# Tuning a nanobody against a LuxR-family regulator

The target is a LuxR-family regulatory protein from the Terrabacteria group, or possibly one domain of it. Its site combines a loop near the N-terminus, a neighbouring helical face and a stretch near the C-terminus. All structures and outcomes here are model predictions, and experiments might show something different.

Target sequence: MTRTGADIRALPPGADASLDRLSPREREVAALVTLGLSDREISDRLVISRRTAESHVAHILAKLGFTSRVQVAAHMTRCLEGLPKR

Starting nanobody: QVQLQESGGGLVQPGGSLRLSCAASGDVTSLNIAGWYRQAPGHQRELVAVKLSSGSSAYTESVKGRFTISRDNARKMVYLQMNSLKPEDTAVYYCNAQAEIPRGSRTYKYFYWGQGTQVTVSS

Modelled complex:
């Protein structure tokens, strides 16, 4: 299949699709998980309830097919390794 | 075409400072979540700092109090001020951001990476 870039449904050149499954808020939560913040610390930082923070973490785990926060952190760091080299 | 370009890396002595810049070019209306990652030889890349859409920042433990991430959406810039640099901060630093891109009558959000800039801290 040729992807000539004329189709607006295709990713623009240089865009990264590896985190497309996560909402913008989930990407923020995933970054904080990667930095080692607890659900409470995440809730304080984002000014949301602890229950909401826990829900975000659970949704991220489900969307990525993971069972632990360590897997989220590893996934976030691997995104750079998955980019094509020039 | 949208690109992120890092600059400001270099060689510095322990205790020194550097300011990394990351410029978004192309048809970008704003930058949302932004971050800096680094990768040292023989190590996995690690997230160093993140600037949230709310304006709050978070850092990996080893750089807290020494590094400051900031964002200037008017100029489409992300910065990392690095003070009190240590040899263990030696790495290639990559910026990463979600950019809002106009496409037709709508704007869309896409995630981009820079090419990296080398920071070397040695005596």
């Amino acid at each position: 299949m040729t992807r000539t870039g004329a189709d607006i449904r295709a990713l623009p050149p240089g865009a990264d699709a590896s985190l497309d499954r996560l909402s913008p808020r989930e990407r923020e939560v995933a970054a904080l998980v990667t930095l080692g913040l607890s659900d409470r610390e995440i809730s304080d930082r984002l000014v949301i309830s602890r229950r909401t923070a826990e829900s975000h973490v659970a949704h991220i785990l489900a969307k990525l097919g993971f069972t632990s926060r360590v897997q989220v952190a590893a996934h976030m760091t691997r995104c750079l390794e998955g980019l094509p080299k020039r | 075409q949208v690109q992120l370009q890092e600059s400001g890396g270099g060689l510095v002595q322990p205790g020194g400072s550097l300011r990394l810049s990351c410029a978004a070019s192309g048809d970008v209306t704003s930058l949302n979540i932004a971050g800096w990652y680094r990768q040292a030889p023989g190590h996995q890349r690690e997230l160093v700092a993140v600037k949230l859409s709310s304006g709050s920042s978070a850092y990996t433990e080893s750089v807290k109090g020494r590094f400051t991430i900031s964002r200037d959406n008017a100029r489409k810039m992300v910065y990392l001020q690095m003070n009190s640099l240590k040899p263990e901060d030696t790495a290639v630093y990559y910026c990463n951001a979600q950019a809002e891109i106009p496409r037709g009558s709508r704007t869309y959000k896409y995630f981009y990476w820079g090419q990296g800039t080398q920071v070397t801290v040695s005596s």

Residues are numbered sequentially along each chain, not by an antibody scheme. Each round mutates the reference, meaning the best nanobody so far, and is judged against it.

## CDR3 and CDR2 near the target's Pro24 and Gly14

Q: Lys109, in the nanobody's CDR3, only grazes the target's Pro24. What does K109S do?

A: It is expected to help, and the variant becomes the reference. Ser109 lightly touches target Arg27, and nanobody Val50 gains packing on target Leu35. Such sparse contacts explain little, though removing a positive charge near Arg27 may contribute.

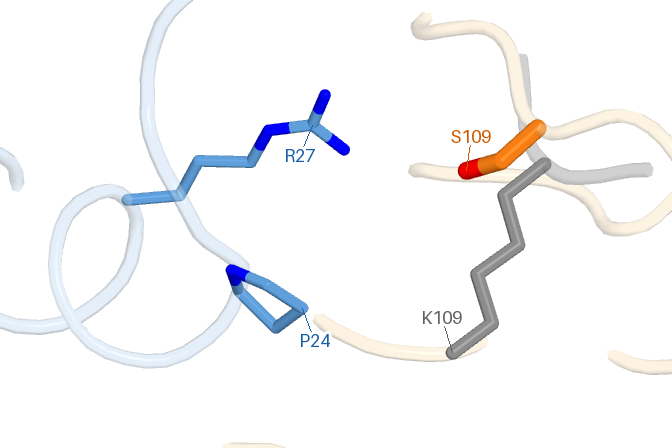
K109S near target Pro24 and Arg27, with the old side chain gray, the new one orange and target residues blue. Here and below, any dashes link polar atoms that lie close in one sampled model; the text goes by what most predictions agree on, which may be fewer bonds.

Q: Ser53 in CDR2 hydrogen-bonds to target Glu28 through both its backbone and its side chain. How does S53Y fare?

A: The calculation disfavors it, so serine stays. Tyr53 keeps the backbone bond and packs on target Pro24 and Glu28, but the side-chain bond disappears, and nanobody Leu52 loses contact with target Leu32. A small hydroxyl-bearing residue probably fits here better than a bulky ring.

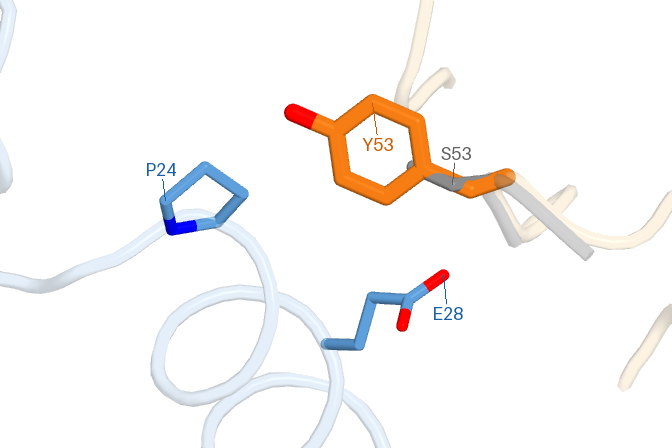
S53Y beside target Pro24 and Glu28.

Q: Tyr112 in CDR3 rests on target Gly14 and Ala15. What follows from Y112K?

A: The variant is predicted to bind worse and is dropped. Its placement is too uncertain to read contacts from. Glycine and alanine leave the backbone exposed, a surface that a flat ring plausibly covers better than a flexible, charged chain.

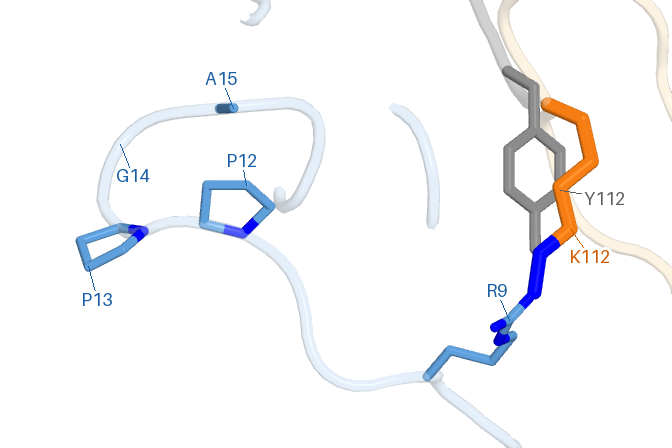
Y112K with the target loop from Pro12 to Ala15, and Arg9.

## The helical face and the Leu11 loop

Q: In CDR2, Val50 packs against target Leu35, which Tyr59 just brushes. What happens with V50S/Y59W?

A: The pair underperforms badly in silico and is discarded, with no reliable binding pose. Serine may give up a nonpolar contact, or tryptophan may crowd the helix. This round cannot separate the two.

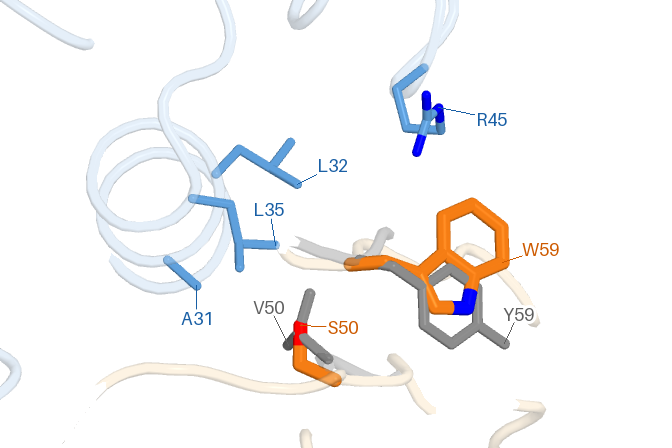
V50S/Y59W laid onto the earlier design's pose, with target Ala31, Leu32, Leu35 and Arg45.

Q: Tyr110 in CDR3 lies against target Leu11 and Ala15. What is the effect of Y110V?

A: It is expected to hurt, and tyrosine is retained. The model cannot place the variant with confidence. Valine is also hydrophobic, but it is probably too short to span the surface that the ring covers.

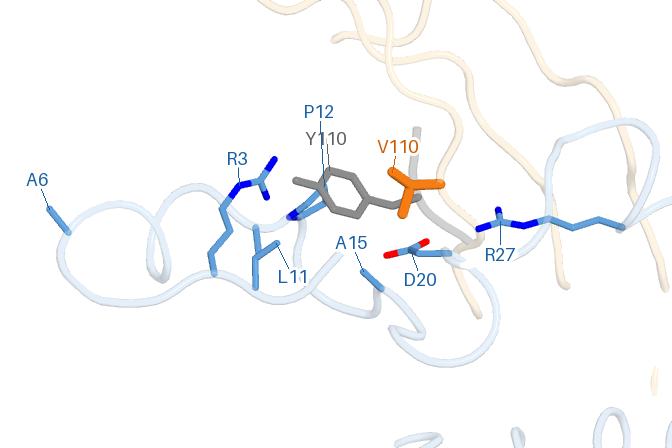
Y110V among target residues including Leu11, Pro12 and Ala15.

Q: Nanobody Ser53 hydrogen-bonds to target Glu28, while Tyr59 is at the fringe of target Leu35. How does S53K/Y59L compare?

A: It is strongly disfavored by the calculation and set aside. No dependable pose emerges, so there is no evidence that lysine pairs with Glu28. Losing the small serine would fit the S53Y result, but Y59L may share the blame.

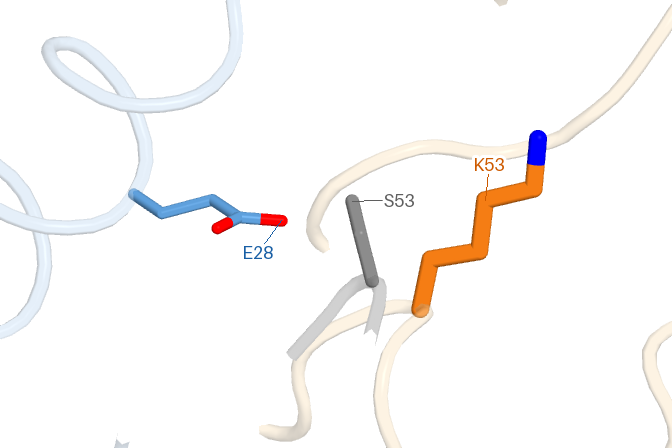
S53K beside target Glu28.

Q: Leu52 in CDR2 packs on target Glu28 and Leu32. What comes of L52S?

A: The variant is predicted to bind far worse, so leucine remains. Its pose is uncertain. Leucine likely fills a nonpolar patch formed by Leu32 and the carbon chain of Glu28, which serine is too small and polar to cover.

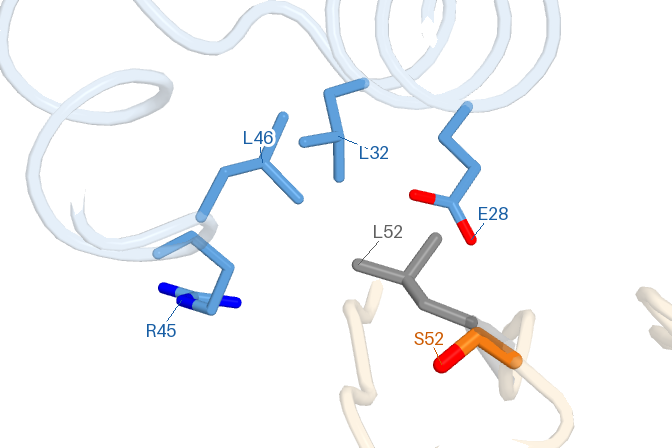
L52S laid onto the earlier design's pose, with target Glu28, Leu32, Arg45 and Leu46.

## CDR1 and the surroundings of the target's Arg27 and Glu28

Q: Ser30 in CDR1 has no lasting contact with the target, and Gln98 in CDR3 skims target Arg27. What does S30R/Q98E do?

A: The pair outperforms the reference in silico and replaces it. Glu98 forms a salt bridge with Arg27, while Arg30 makes no consistent contact and nanobody Val50 loses its packing on target Leu35. The new charge pair is the likeliest explanation, although neither mutation is tested alone.

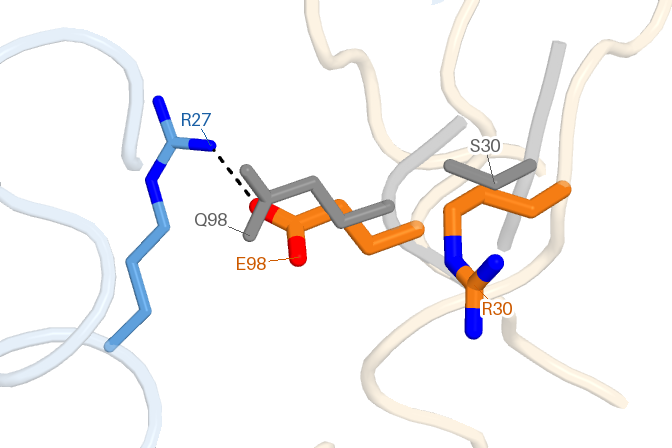
S30R/Q98E, with target Arg27.

Q: Val28 in CDR1 makes no regular contact with the target. How does V28I fare?

A: Predicted binding is about the same, and the reference keeps valine. Ile28 also stays off the target, so its extra carbon presumably has nothing to cover. Nanobody Tyr94 picks up packing on target Leu80, without evident benefit.

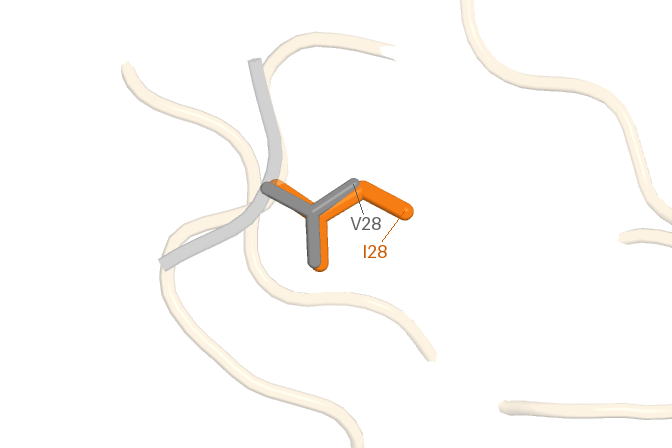
V28I, with no target residue near enough to be drawn.

Q: Nanobody Leu52 sits on target Glu28 and Leu32, and Arg103 in CDR3 grazes target Ala10 and Pro12. What results from L52I/R103I?

A: The combination is expected to hurt severely and is not kept. Ile52 packs on Glu28 and target Leu46 but leaves Leu32, and Ile103 has no stable contact. Nanobody Val50 regains target Leu35. Isoleucine branches closer to the backbone than leucine and may fit the patch poorly, but the loss of Arg103 could also matter.

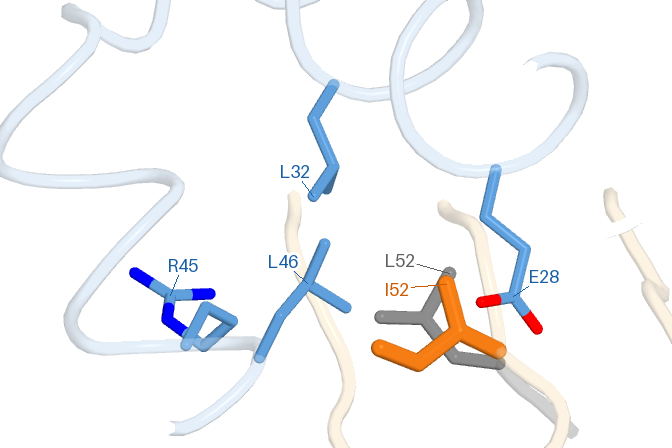
L52I with target Glu28, Leu32, Arg45 and Leu46.

Q: Nanobody Ser109 touches target Arg27 only lightly. What follows from S109D?

A: The calculation sees essentially no difference, so serine stays. Asp109 remains at the fringe of Arg27 and forms no salt bridge, while nanobody Val50 and Ser56 gain packing on target Leu35 and Arg45, respectively. Shedding lysine at this position seems to matter more than adding an acid.

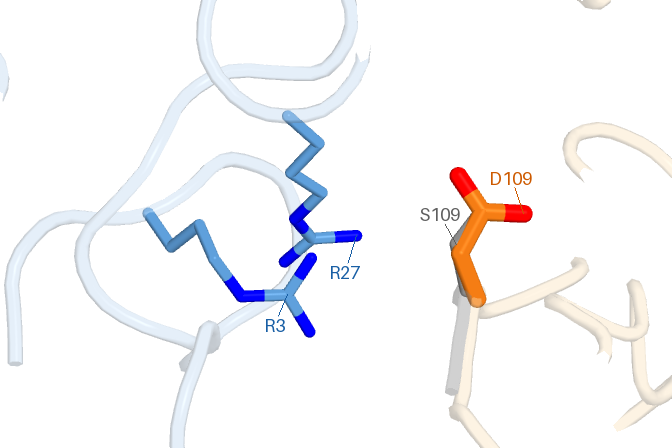
S109D near target Arg3 and Arg27.

## CDR2 beside the target's Arg45 and Leu32

Q: Thr29 in CDR1 has no persistent target contact, and Ser56 in CDR2 brushes target Arg45. What happens with T29I/S56T?

A: This variant is predicted to bind better and becomes the reference. Thr56 packs on Arg45, while Ile29 stays off the target. Nanobody Ile101 and Trp113 also gain packing on target Pro12 and Cys79, respectively. Threonine's added methyl may suit the carbon chain of Arg45, but an indirect effect of Ile29 is possible too.

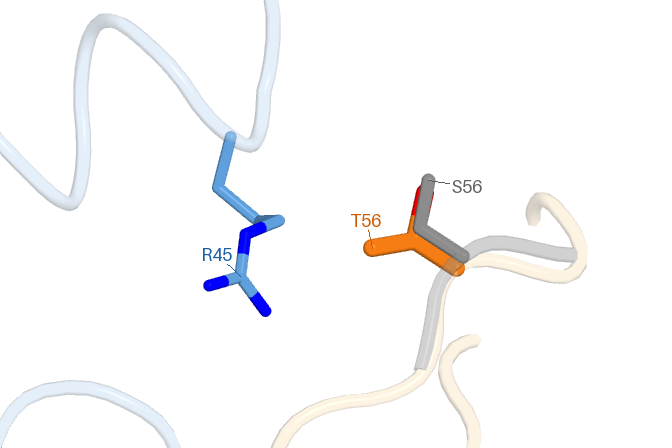
S56T beside target Arg45.

Q: Ser57 in CDR2 uses its backbone to hydrogen-bond with target Arg45. What is the effect of S57A?

A: It performs on a par with the reference in silico and is not adopted. Ala57 makes the same backbone bond, which suggests that the serine hydroxyl adds little.

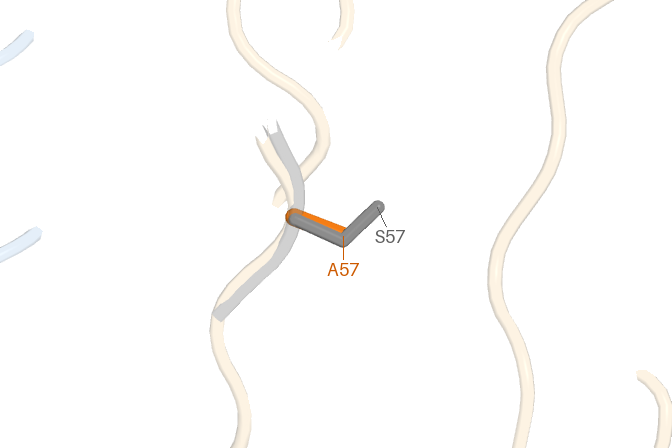
S57A, with no target residue close enough to appear.

Q: Nanobody Leu52 still packs against target Glu28 and Leu32. How does L52H compare?

A: The calculation heavily disfavors it, and leucine stays. No trustworthy pose is found. Histidine has more bulk than serine, but its flat, polar ring probably makes a poor substitute for leucine's branched hydrocarbon.

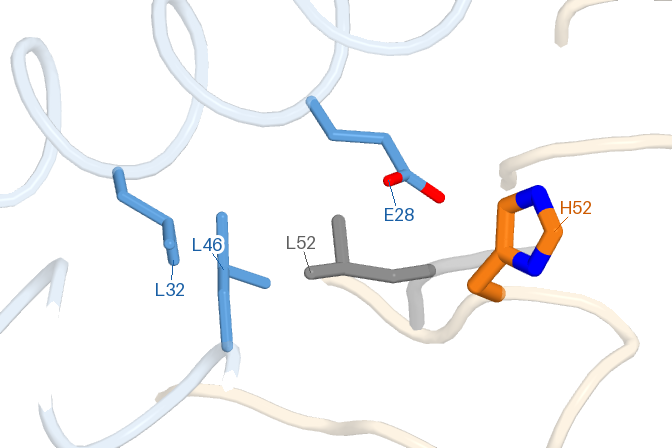
L52H laid onto the earlier design's pose, with target Glu28, Leu32 and Leu46.

## The target's Pro12 loop and Glu28 helix

Q: Nanobody Tyr112 covers target Gly14 and Ala15. What does Y112W do?

A: It is favored by the calculation and carried forward. Trp112 keeps those contacts and extends to target Pro12, while nanobody Val50 gains packing on target Ala31. The broader ring likely covers more of the loop, and proline is a common partner for aromatic faces.

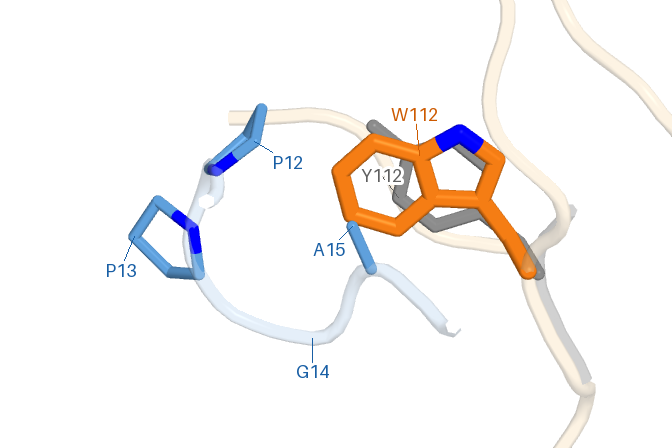
Y112W with target Pro12, Pro13, Gly14 and Ala15.

Q: Nanobody Val50 now packs on target Ala31, and Trp112 on target Pro12, Gly14 and Ala15. What comes of V50I/W112L?

A: The variant is predicted to bind much worse and is dropped, with no well-defined pose. Losing the ring at 112 would fit the earlier results there, though the larger Ile50 might also crowd the helix.

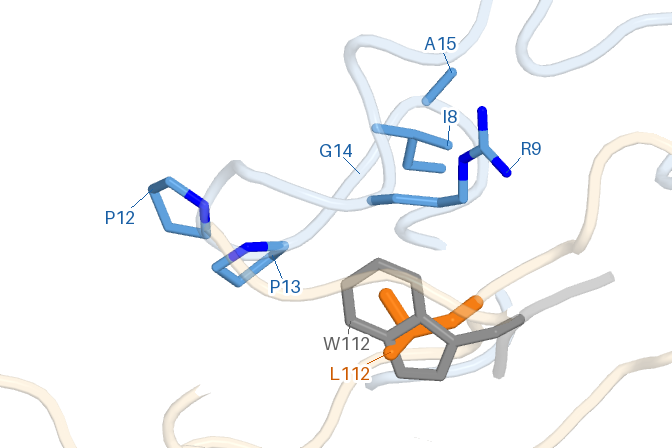
W112L with target Ile8, Arg9 and the loop from Pro12 to Ala15.

Q: Nanobody Leu52 contacts target Glu28 and Leu32, and nearby Ser54 skims Glu28. How does L52I/S54I fare?

A: It underperforms by a wide margin in silico, leaving the reference unchanged. The pose is too doubtful to interpret. Both variants carrying Ile52 fare poorly, which casts suspicion on it, but each has a second mutation. Here Ile54 may also be ill suited to an acidic neighbour.

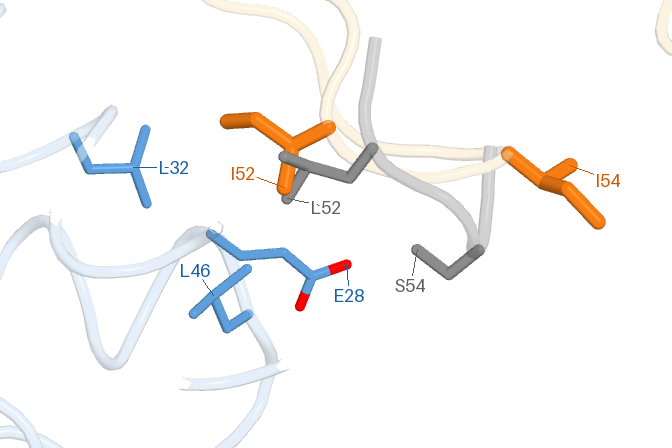
L52I/S54I with target Glu28, Leu32 and Leu46.

Q: In the current reference, Arg103 packs on target Ile8 and Pro12 and hydrogen-bonds to the backbone of target Ala10. Nanobody Phe111 shares a backbone hydrogen bond with target Asp16 and packs on target Leu19 and Arg27. What results from R103T/F111L?

A: The pair is expected to hurt greatly and is not retained. The pose shifts, and Thr103 makes no lasting contact. Leu111 keeps the Asp16 bond and the Leu19 packing but loses Arg27. Both replacements probably lack the reach of the originals, though their separate costs are unknown.

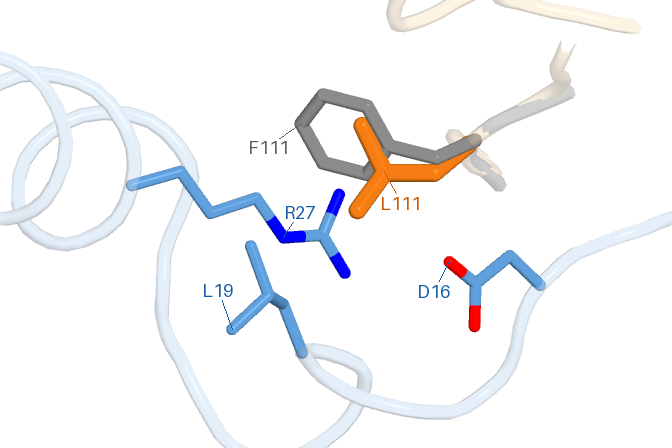
F111L with target Asp16, Leu19 and Arg27.

## The whole interface

The best design overall carries T29I/S30R/S56T/Q98E/K109S/Y112W. It is predicted to bind far better than the starting nanobody, and its interface is modelled with confidence.

Final nanobody: QVQLQESGGGLVQPGGSLRLSCAASGDVIRLNIAGWYRQAPGHQRELVAVKLSSGTSAYTESVKGRFTISRDNARKMVYLQMNSLKPEDTAVYYCNAEAEIPRGSRTYSYFWWGQGTQVTVSS

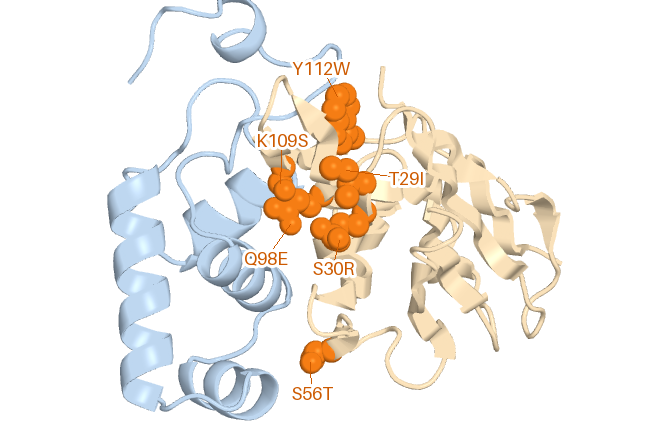
The final complex, with the target pale blue, the nanobody pale orange and the side chains that differ from the start as orange spheres.

## What this target asks of a binder

On the target's loop from Leu11 to Ala15, the predictions favor broad aromatic rings: tyrosine at nanobody position 110 and tryptophan at 112. Phe111 and Trp113 hydrogen-bond to target Asp16, and the long Arg103 reaches the backbone of target Ala10. Phe111 and Arg103 look worth preserving, though their replacements are tested only in pairs.

On the helical face, the predictions favor leucine at nanobody position 52, against target Glu28 and Leu32, and a small serine at 53. Glu98 opposite target Arg27 and Thr56 against target Arg45 both belong to favored pairs of mutations. Position 109 accepts serine or aspartate, and position 57 accepts serine or alanine, since its bond comes from the backbone.

The calculations argue against lysine at 109 or 112, valine at 110, a bulky residue at 53 and a polar one at 52. Even conservative hydrophobic swaps at 50 and 52 appear only in strongly disfavored pairs, so shape probably matters on this helix as much as hydrophobicity.